# A nanobody against a HicB family antitoxin

The surface this nanobody covers joins the edge of a β-sheet to a helix bearing both acidic and nonpolar side chains, and extends to a loop beyond. It belongs to a type II toxin-antitoxin system HicB family antitoxin from a Tissierellia bacterium. All structures and outcomes here are computed predictions, untested by experiment.

Target sequence: MKNRYIYPAIIKIVDEIYDVSFPDLNNCFTFGENLEDALDSANDVLSLCLYDMEKDDKNIPDASMLQDLNLDEDESVAWINVWMVPVRDKMENRSIKKTVTIPKWINDIGVENNLNFSQILQAAIKEKFDINTRN

Starting nanobody: QVQLVESGGGLVQAGGSLRLSCAASRSLGAYYVVGWYRQAPGKQRELVADITHSGSTNYADSVKGRFTIARDNAKNTAYLQMNSLKPEDTAVYYCNAEPLFREGDQLWGQGTQVTVSS

Predicted complex (target, then binder):
Amino acid sequence: MKNRYIYPAIIKIVDEIYDVSFPDLNNCFTFGENLEDALDSANDVLSLCLYDMEKDDKNIPDASMLQDLNLDEDESVAWINVWMVPVRDKMENRSIKKTVTIPKWINDIGVENNLNFSQILQAAIKEKFDINTRN
Amino acid sequence: QVQLVESGGGLVQAGGSLRLSCAASRSLGAYYVVGWYRQAPGKQRELVADITHSGSTNYADSVKGRFTIARDNAKNTAYLQMNSLKPEDTAVYYCNAEPLFREGDQLWGQGTQVTVSS
Repeated sequence: MKNRYIYPAIIKIVDEIYDVSFPDLNNCFTFGENLEDALDSANDVLSLCLYDMEKDDKNIPDASMLQDLNLDEDESVAWINVWMVPVRDKMENRSIKKTVTIPKWINDIGVENNLNFSQILQAAIKEKFDINTRN
Repeated sequence: QVQLVESGGGLVQAGGSLRLSCAASRSLGAYYVVGWYRQAPGKQRELVADITHSGSTNYADSVKGRFTIARDNAKNTAYLQMNSLKPEDTAVYYCNAEPLFREGDQLWGQGTQVTVSS
């Protein structure tokens, strides 16, 4: 499993928006409102695409060379470099949104006692399944 | 520059149905989550449902089983089918799009009113 990747991103301006796509990777595309935003978004999306492929044990395609790209007149290329170690760490620890409905009187108890509902929910799940996070 | 436009709101009797549409002015990025929030008078805006580009869905407990979210990426449009409507579903419904890689960098529609009469 590689820790560093470089892929060409195709950039095209449509109605003042910078479209970004990665010809070597399926469903890897984004946009930005200016070039800087587009390049930042390209880095983030490339990182996520690669992470998903790693998690699914997919073959990660080799990056195309410049001469292999079929660029239209209004397209340009940028080479996007990704360091995967921090990406994997961040994704392993990310939070997921959950929306729950609880009776008002229960909510009010939690609020009056300054409870962190997320931490309470996590603790309850861990206790139910006897999960120990730290010895 | 990128805009989200809601449609399909209105007045409906309890037990009725409505279908909301949210059209994006252009294709969104691969890791944009599209969804619906609602805000009733005097309440905070709350998530109703969202859907990823790949089709994974998430629903608020209060609407699960009654509402269905769907996404047509070719038309840059998301739909919220609302069945078995209750007066407590009365709110302004906002379309939202958020990139997973930039939490908080959200796009919002202007909202559409849904009113459910008893």

Residues are numbered sequentially along each chain, not by an antibody scheme. Each round makes swaps in the parent sequence, the best design so far, and is compared with it. Target residues are identified as such; all others are the nanobody's.

## Round 1: R26H

In CDR1, R26 lies against target I17 and forms a salt bridge with target D19. With R26H, the design ranks better and becomes the parent sequence. Histidine hydrogen-bonds to target D19 and packs against it and target V14 and I17. A compact polar ring may suit this partly nonpolar strand surface better than a long, flexible cation.

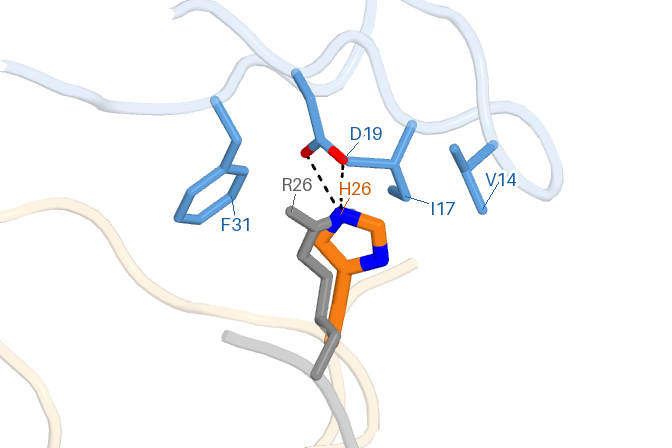
R26H near target V14, I17, D19 and F31, with the old side chain gray, the new one orange and target residues blue. Only one of the repeated predictions is pictured each time, with dashes for its possible hydrogen bonds; the text counts only contacts that most of the models share.

## Round 2: L28D+Y31L

Both swaps fall in CDR1. L28 rests on target F31, while Y31 covers target V45, L48, C49 and D52, hydrogen-bonding to the last. The variant is predicted to bind worse and is dropped. The pose moves: D28 hydrogen-bonds to target T30 and still meets target F31, but L31 only grazes target L48. Lost contact with the helix is a plausible cause.

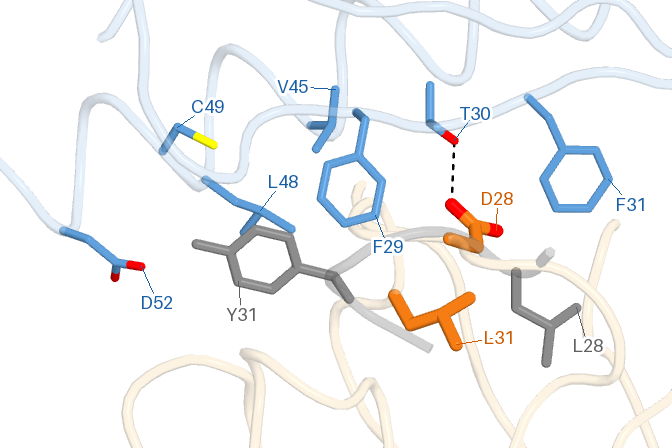
L28D+Y31L with target T30, F31, V45, L48 and D52.

## Round 3: Y31N+L100F

Y31 spans the target's V45, L48, C49 and D52, whereas L100 in CDR3 has no stable contact. This pair ranks better, and both swaps are carried forward. N31 hydrogen-bonds to target T30 and touches target V45; F100 reaches target L48, M91 and R94. The phenyl ring may take over the covering of target L48, although neither swap is tested alone.

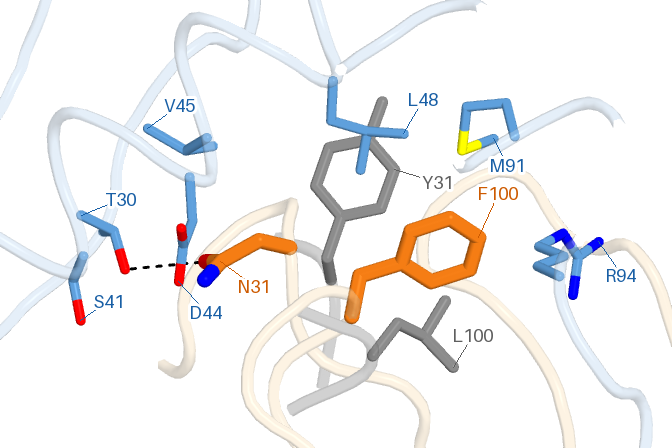
Y31N+L100F with target T30, V45, L48, M91 and R94.

## Round 4: P99F

P99, in CDR3, makes no lasting contact with the target. P99F ranks far worse, so proline stays. The new ring meets target S41, while R102 stops packing against target D44 and Q1 leaves target E33. In this sequence, the ring may disturb its neighbors more than its own contact repays.

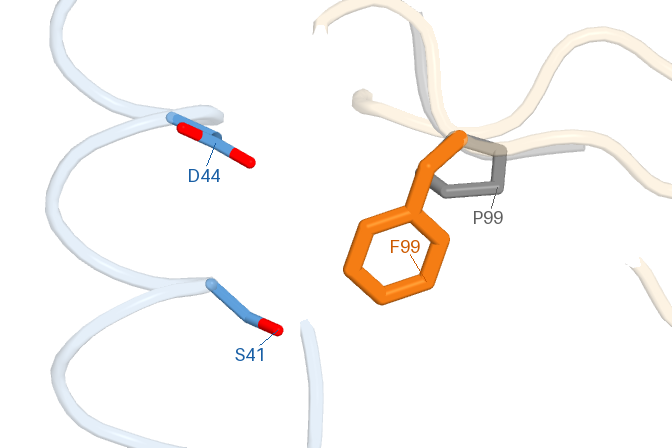
P99F beside target S41 and D44.

## Round 5: G29S+A30R

In CDR1, G29 skims target F29, T30 and F31, and A30 packs against target F29, sharing a backbone hydrogen bond with it. Predicted binding is far worse, and the parent sequence stands. S29 hydrogen-bonds to target T30, and R30 reaches target N27, L48 and C49 and pairs with target D52. However, position 30 loses its contacts with target F29, as does H53. The new polar bonds apparently cannot make up for a poorer fit along the strand.

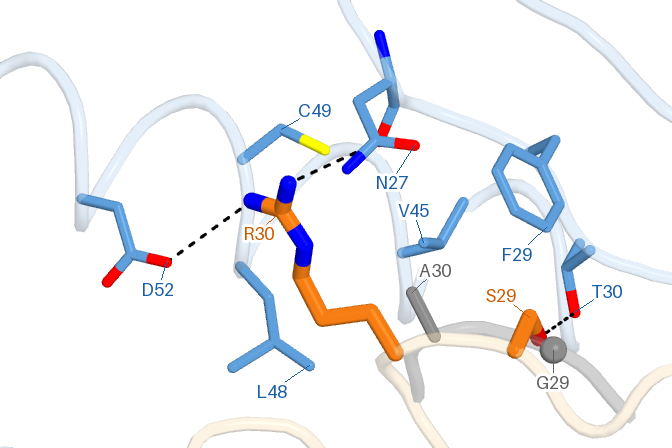
G29S+A30R with target N27, F29, T30, L48 and D52.

## Round 6: N31K+Y32D

N31 bonds to target T30 and touches target V45, and its CDR1 neighbor Y32 lies on target F31. The variant ranks far worse and is set aside. K31 merely brushes target L48, and D32 finds no steady partner. Two charges probably fail to replace a short hydrogen bond and aromatic packing.

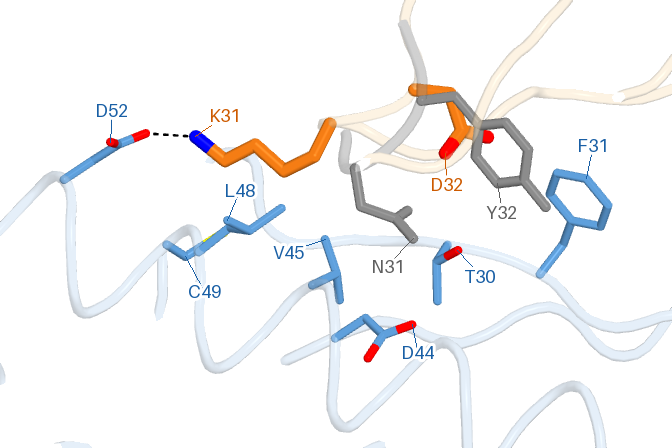
N31K+Y32D with target T30, F31, V45 and L48.

## Round 7: H26R+L28D+N31L+R102T

H26, L28 and N31 engage the target strands at I17, D19, T30 and F31. In CDR3, R102 forms salt bridges with target D37 and D44 and a hydrogen bond with target S41. Together these swaps are predicted to bind far worse, and none is kept. The nanobody shifts, leaving R26, L31 and T102 with glancing contacts and D28 with none that persists. Both loops lose anchors at once, so blame cannot be apportioned.

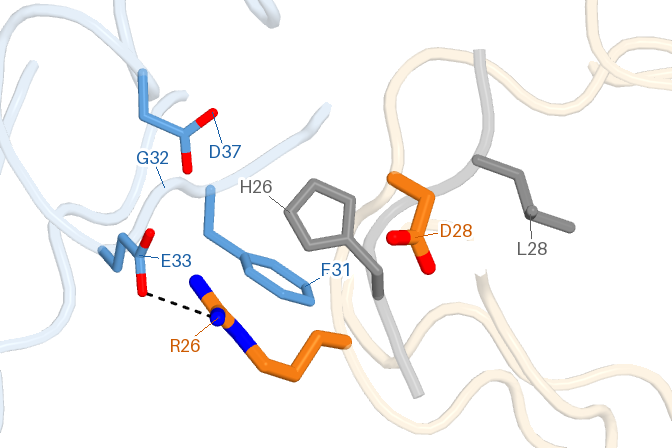
H26R+L28D near target F31, G32, E33 and D37, with the old binder laid onto the new pose.

## Round 8: N58Y+F101L

N58 in CDR2 hydrogen-bonds to target K98 and the backbone of target K97. F101 in CDR3 nestles among target D44, S47, L48, K90 and M91. The pair ranks far worse and is discarded. In an altered pose, Y58 meets target R94, while L101 packs only on target K90 and makes a backbone hydrogen bond to target D44. Leucine may be too small for this site between helices, though the lost N58 bonds could also matter.

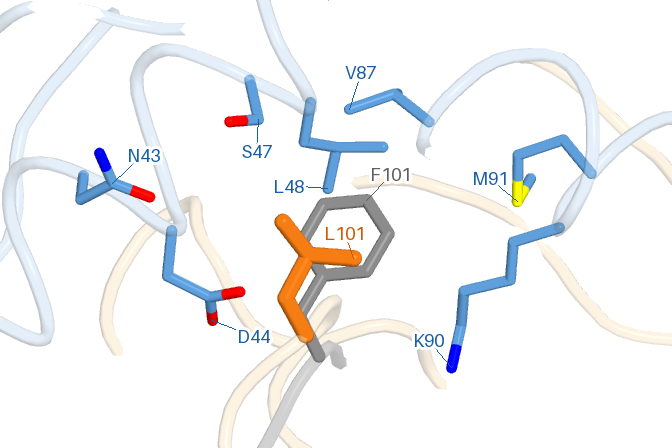
F101L among target D44, S47, L48, K90 and M91.

## Round 9: E103L+L107V

Neither E103 nor L107, both in CDR3, holds a steady target contact. The design is predicted to bind far worse, leaving the parent sequence unchanged. The replacements also lack partners, and E46, L47 and N58 lose contacts with the target loop at K97 and T99. Local contacts do not explain the result; a change in CDR3 shape is one possibility.

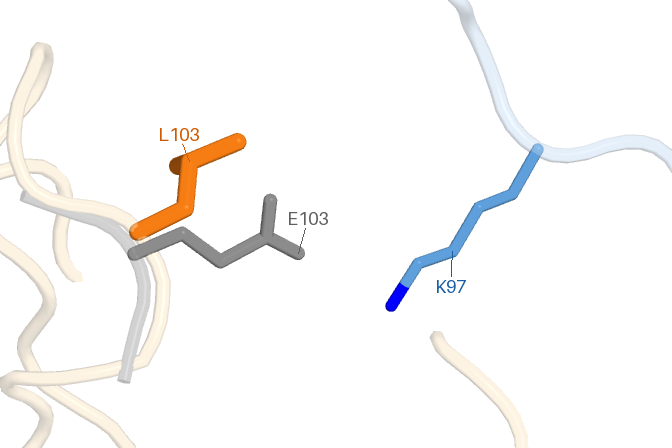
E103L with target K97.

## Round 10: N31Y+H53Y+F100L+E103D

N31 contacts target T30 and V45, H53 in CDR2 touches target F29, F100 covers target L48, M91 and R94, and E103 has no regular partner. This combination ranks worse and is not retained. Y31 recovers its original contacts and Y53 stays on target F29, but L100 reaches only target L48. D103 remains unengaged, and D105 comes near the like-charged target D37. Since two swaps reverse round 3, the outcome is consistent with a preference for N31 and F100 together.

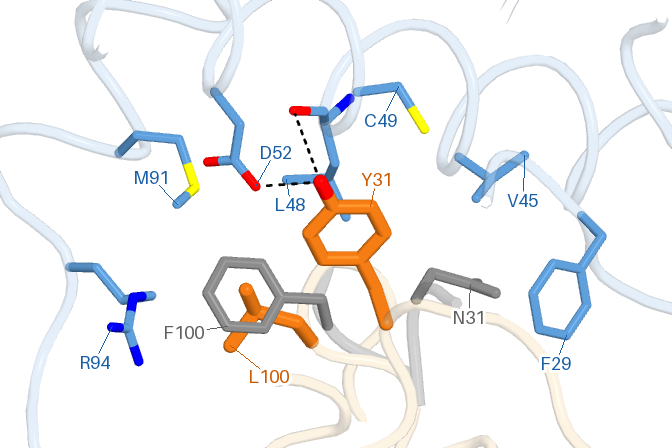
N31Y+F100L with target V45, L48, D52, M91 and R94.

## Round 11: L28T+A30I+Y32E+R102K

L28 and Y32 lie on target F31, A30 bonds to the backbone of target F29, and R102 pairs with target D37 and D44. The variant ranks far worse and is dropped. No reliable pose emerges, so new contacts cannot be read. Altering so much of the strand-facing side of CDR1 may be responsible.

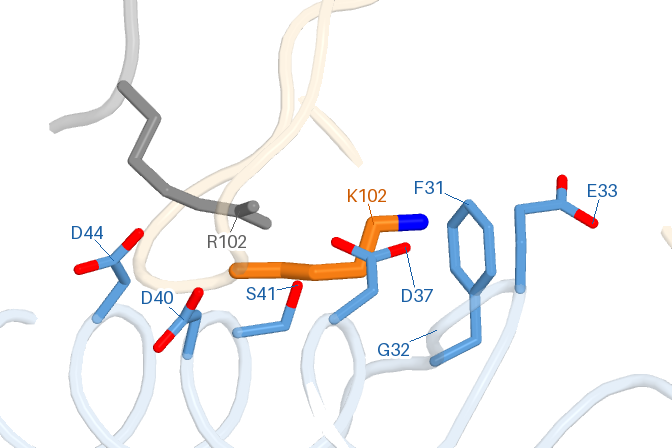
R102K near target D37, D40, S41 and D44, with the variant laid onto the earlier design's pose.

## Round 12: Y32R+F100S

Y32 packs against target F31, and F100 against target L48, M91 and R94. Binding is predicted to be worse, so both aromatics remain. R32 still lies on target F31, but L28 loses that contact, and S100 offers only a backbone hydrogen bond to target D44. Serine presumably leaves the nonpolar patch uncovered.

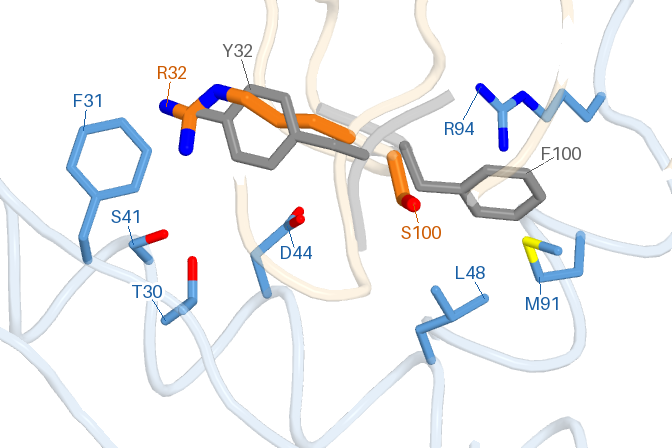
Y32R+F100S with target F31, D44, L48, M91 and R94.

## Round 13: Y32E+F100W

The same two rings are exchanged: Y32 on target F31, and F100 on target L48, M91 and R94. The result ranks worse, and the parent sequence holds. E32 scarcely reaches target F31, while W100 keeps target L48 and M91 but misses target R94. Glutamate is probably a poor partner for a phenyl ring, which leaves the merit of tryptophan uncertain.

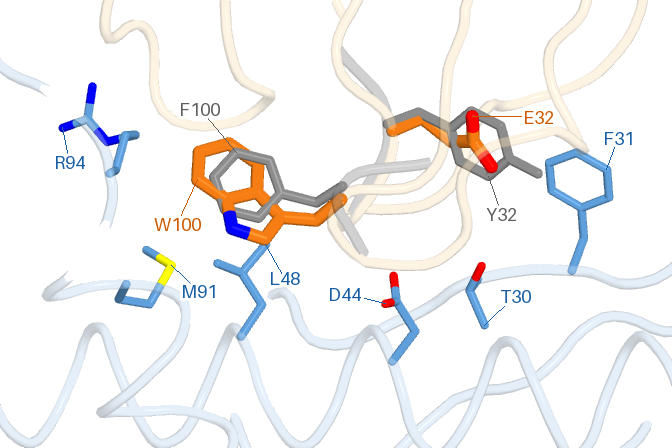
Y32E+F100W with target F31, L48, M91 and R94.

## Round 14: F101Q+L107D

F101 sits among target D44, S47, L48, K90 and M91; L107 has no stable contact. These swaps are predicted to bind far worse and are rejected. The pose changes, Q101 engages only target D44 through hydrogen bonds and packing, and D107 finds no partner. As in round 8, removing the ring accompanies a displaced nanobody, suggesting that it helps seat CDR3.

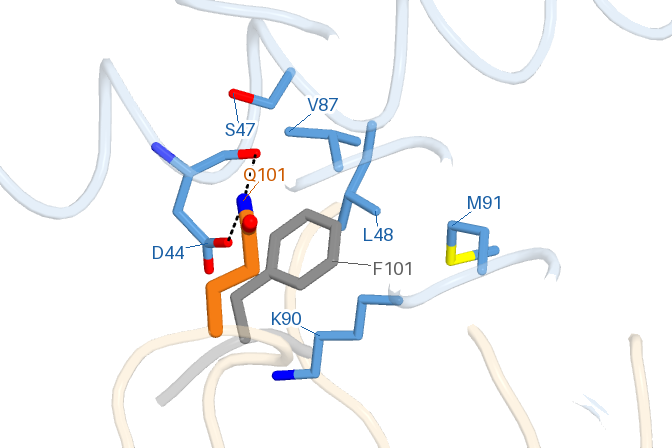
F101Q among target D44, S47, L48, K90 and M91.

## Round 15: A30P+P99F+R102K+D105H

A30 packs against target F29 and bonds to its backbone, and R102 engages target D37, S41 and D44. P99 and D105 in CDR3 lack steady contacts. The variant ranks better, and all four swaps enter the parent sequence.

P30 gives up the backbone bond but packs on target F29 and V45. F99 lies along target D40, S41 and D44, K102 forms a salt bridge with target D40, and H105 rests against it. N31 gains hydrogen bonds to target S41 and D44. P99F alone ranked far worse, so its effect depends on context: perhaps replacing R102 frees room for the ring. Removing the charge of D105 may also suit this acidic helix.

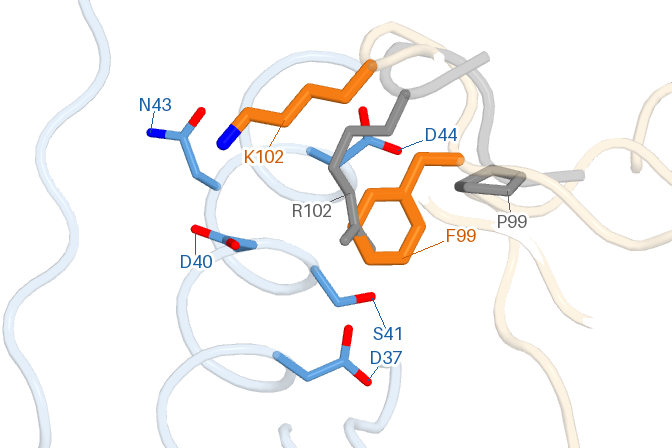
P99F+R102K with target D37, D40, S41 and D44.

## Round 16: N31Y+F99L

N31 now hydrogen-bonds to target T30, S41 and D44, and F99 covers target D40, S41 and D44. The pair is predicted to bind far worse and is not adopted. Y31 returns to target V45, L48, C49 and D52, but L99 touches only target S41, and F100 and F101 lose their backbone bonds to target D44. The likely cost is a disrupted network around that aspartate.

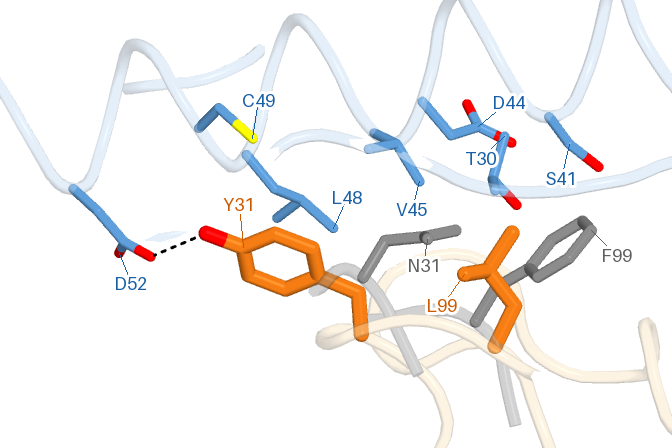
N31Y+F99L with target T30, S41, D44, V45, L48 and D52.

## What the target asks of a binder

The best design comes from round 15 and carries R26H+A30P+Y31N+P99F+L100F+R102K+D105H. It ranks far better than the start, with a confidently predicted interface.

Final nanobody: QVQLVESGGGLVQAGGSLRLSCAASHSLGPNYVVGWYRQAPGKQRELVADITHSGSTNYADSVKGRFTIARDNAKNTAYLQMNSLKPEDTAVYYCNAEFFFKEGHQLWGQGTQVTVSS

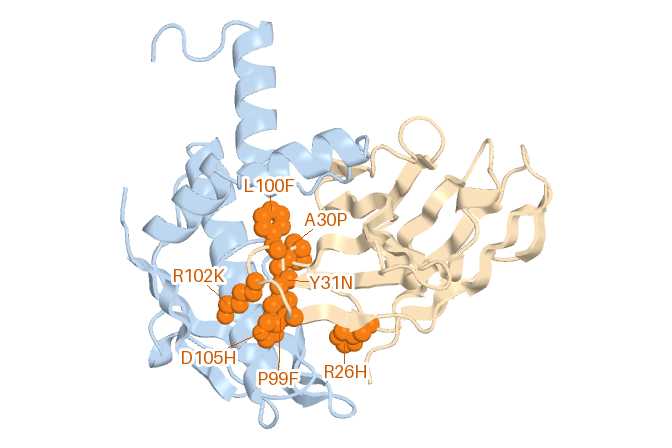
The final complex, with the target pale blue, the binder pale orange and side chains that differ from the start as orange spheres.

Along the target strands, the predictions favor histidine at 26, bonded to target D19, and nonpolar or aromatic side chains at 28 and 32 against target F31. Position 30 appears to suit a compact residue, alanine or proline, on target F29. At 31, a short amide links the target's strand to its helix. Only the histidine's benefit is shown by a single swap.

On the helices, the predictions favor phenylalanines at 100 and 101, covering target L48 and M91 while their backbones bond to target D44. The acidic stretch around target D40 suits a cation at 102, and phenylalanine at 99 is favored only in the company of P30, K102 and H105.

The predictions discourage acidic residues beside target F31, smaller side chains at 100 or 101, and trading close packing for new polar bonds. Even CDR3 positions without target contacts, such as 103 and 107, cannot be assumed free to change.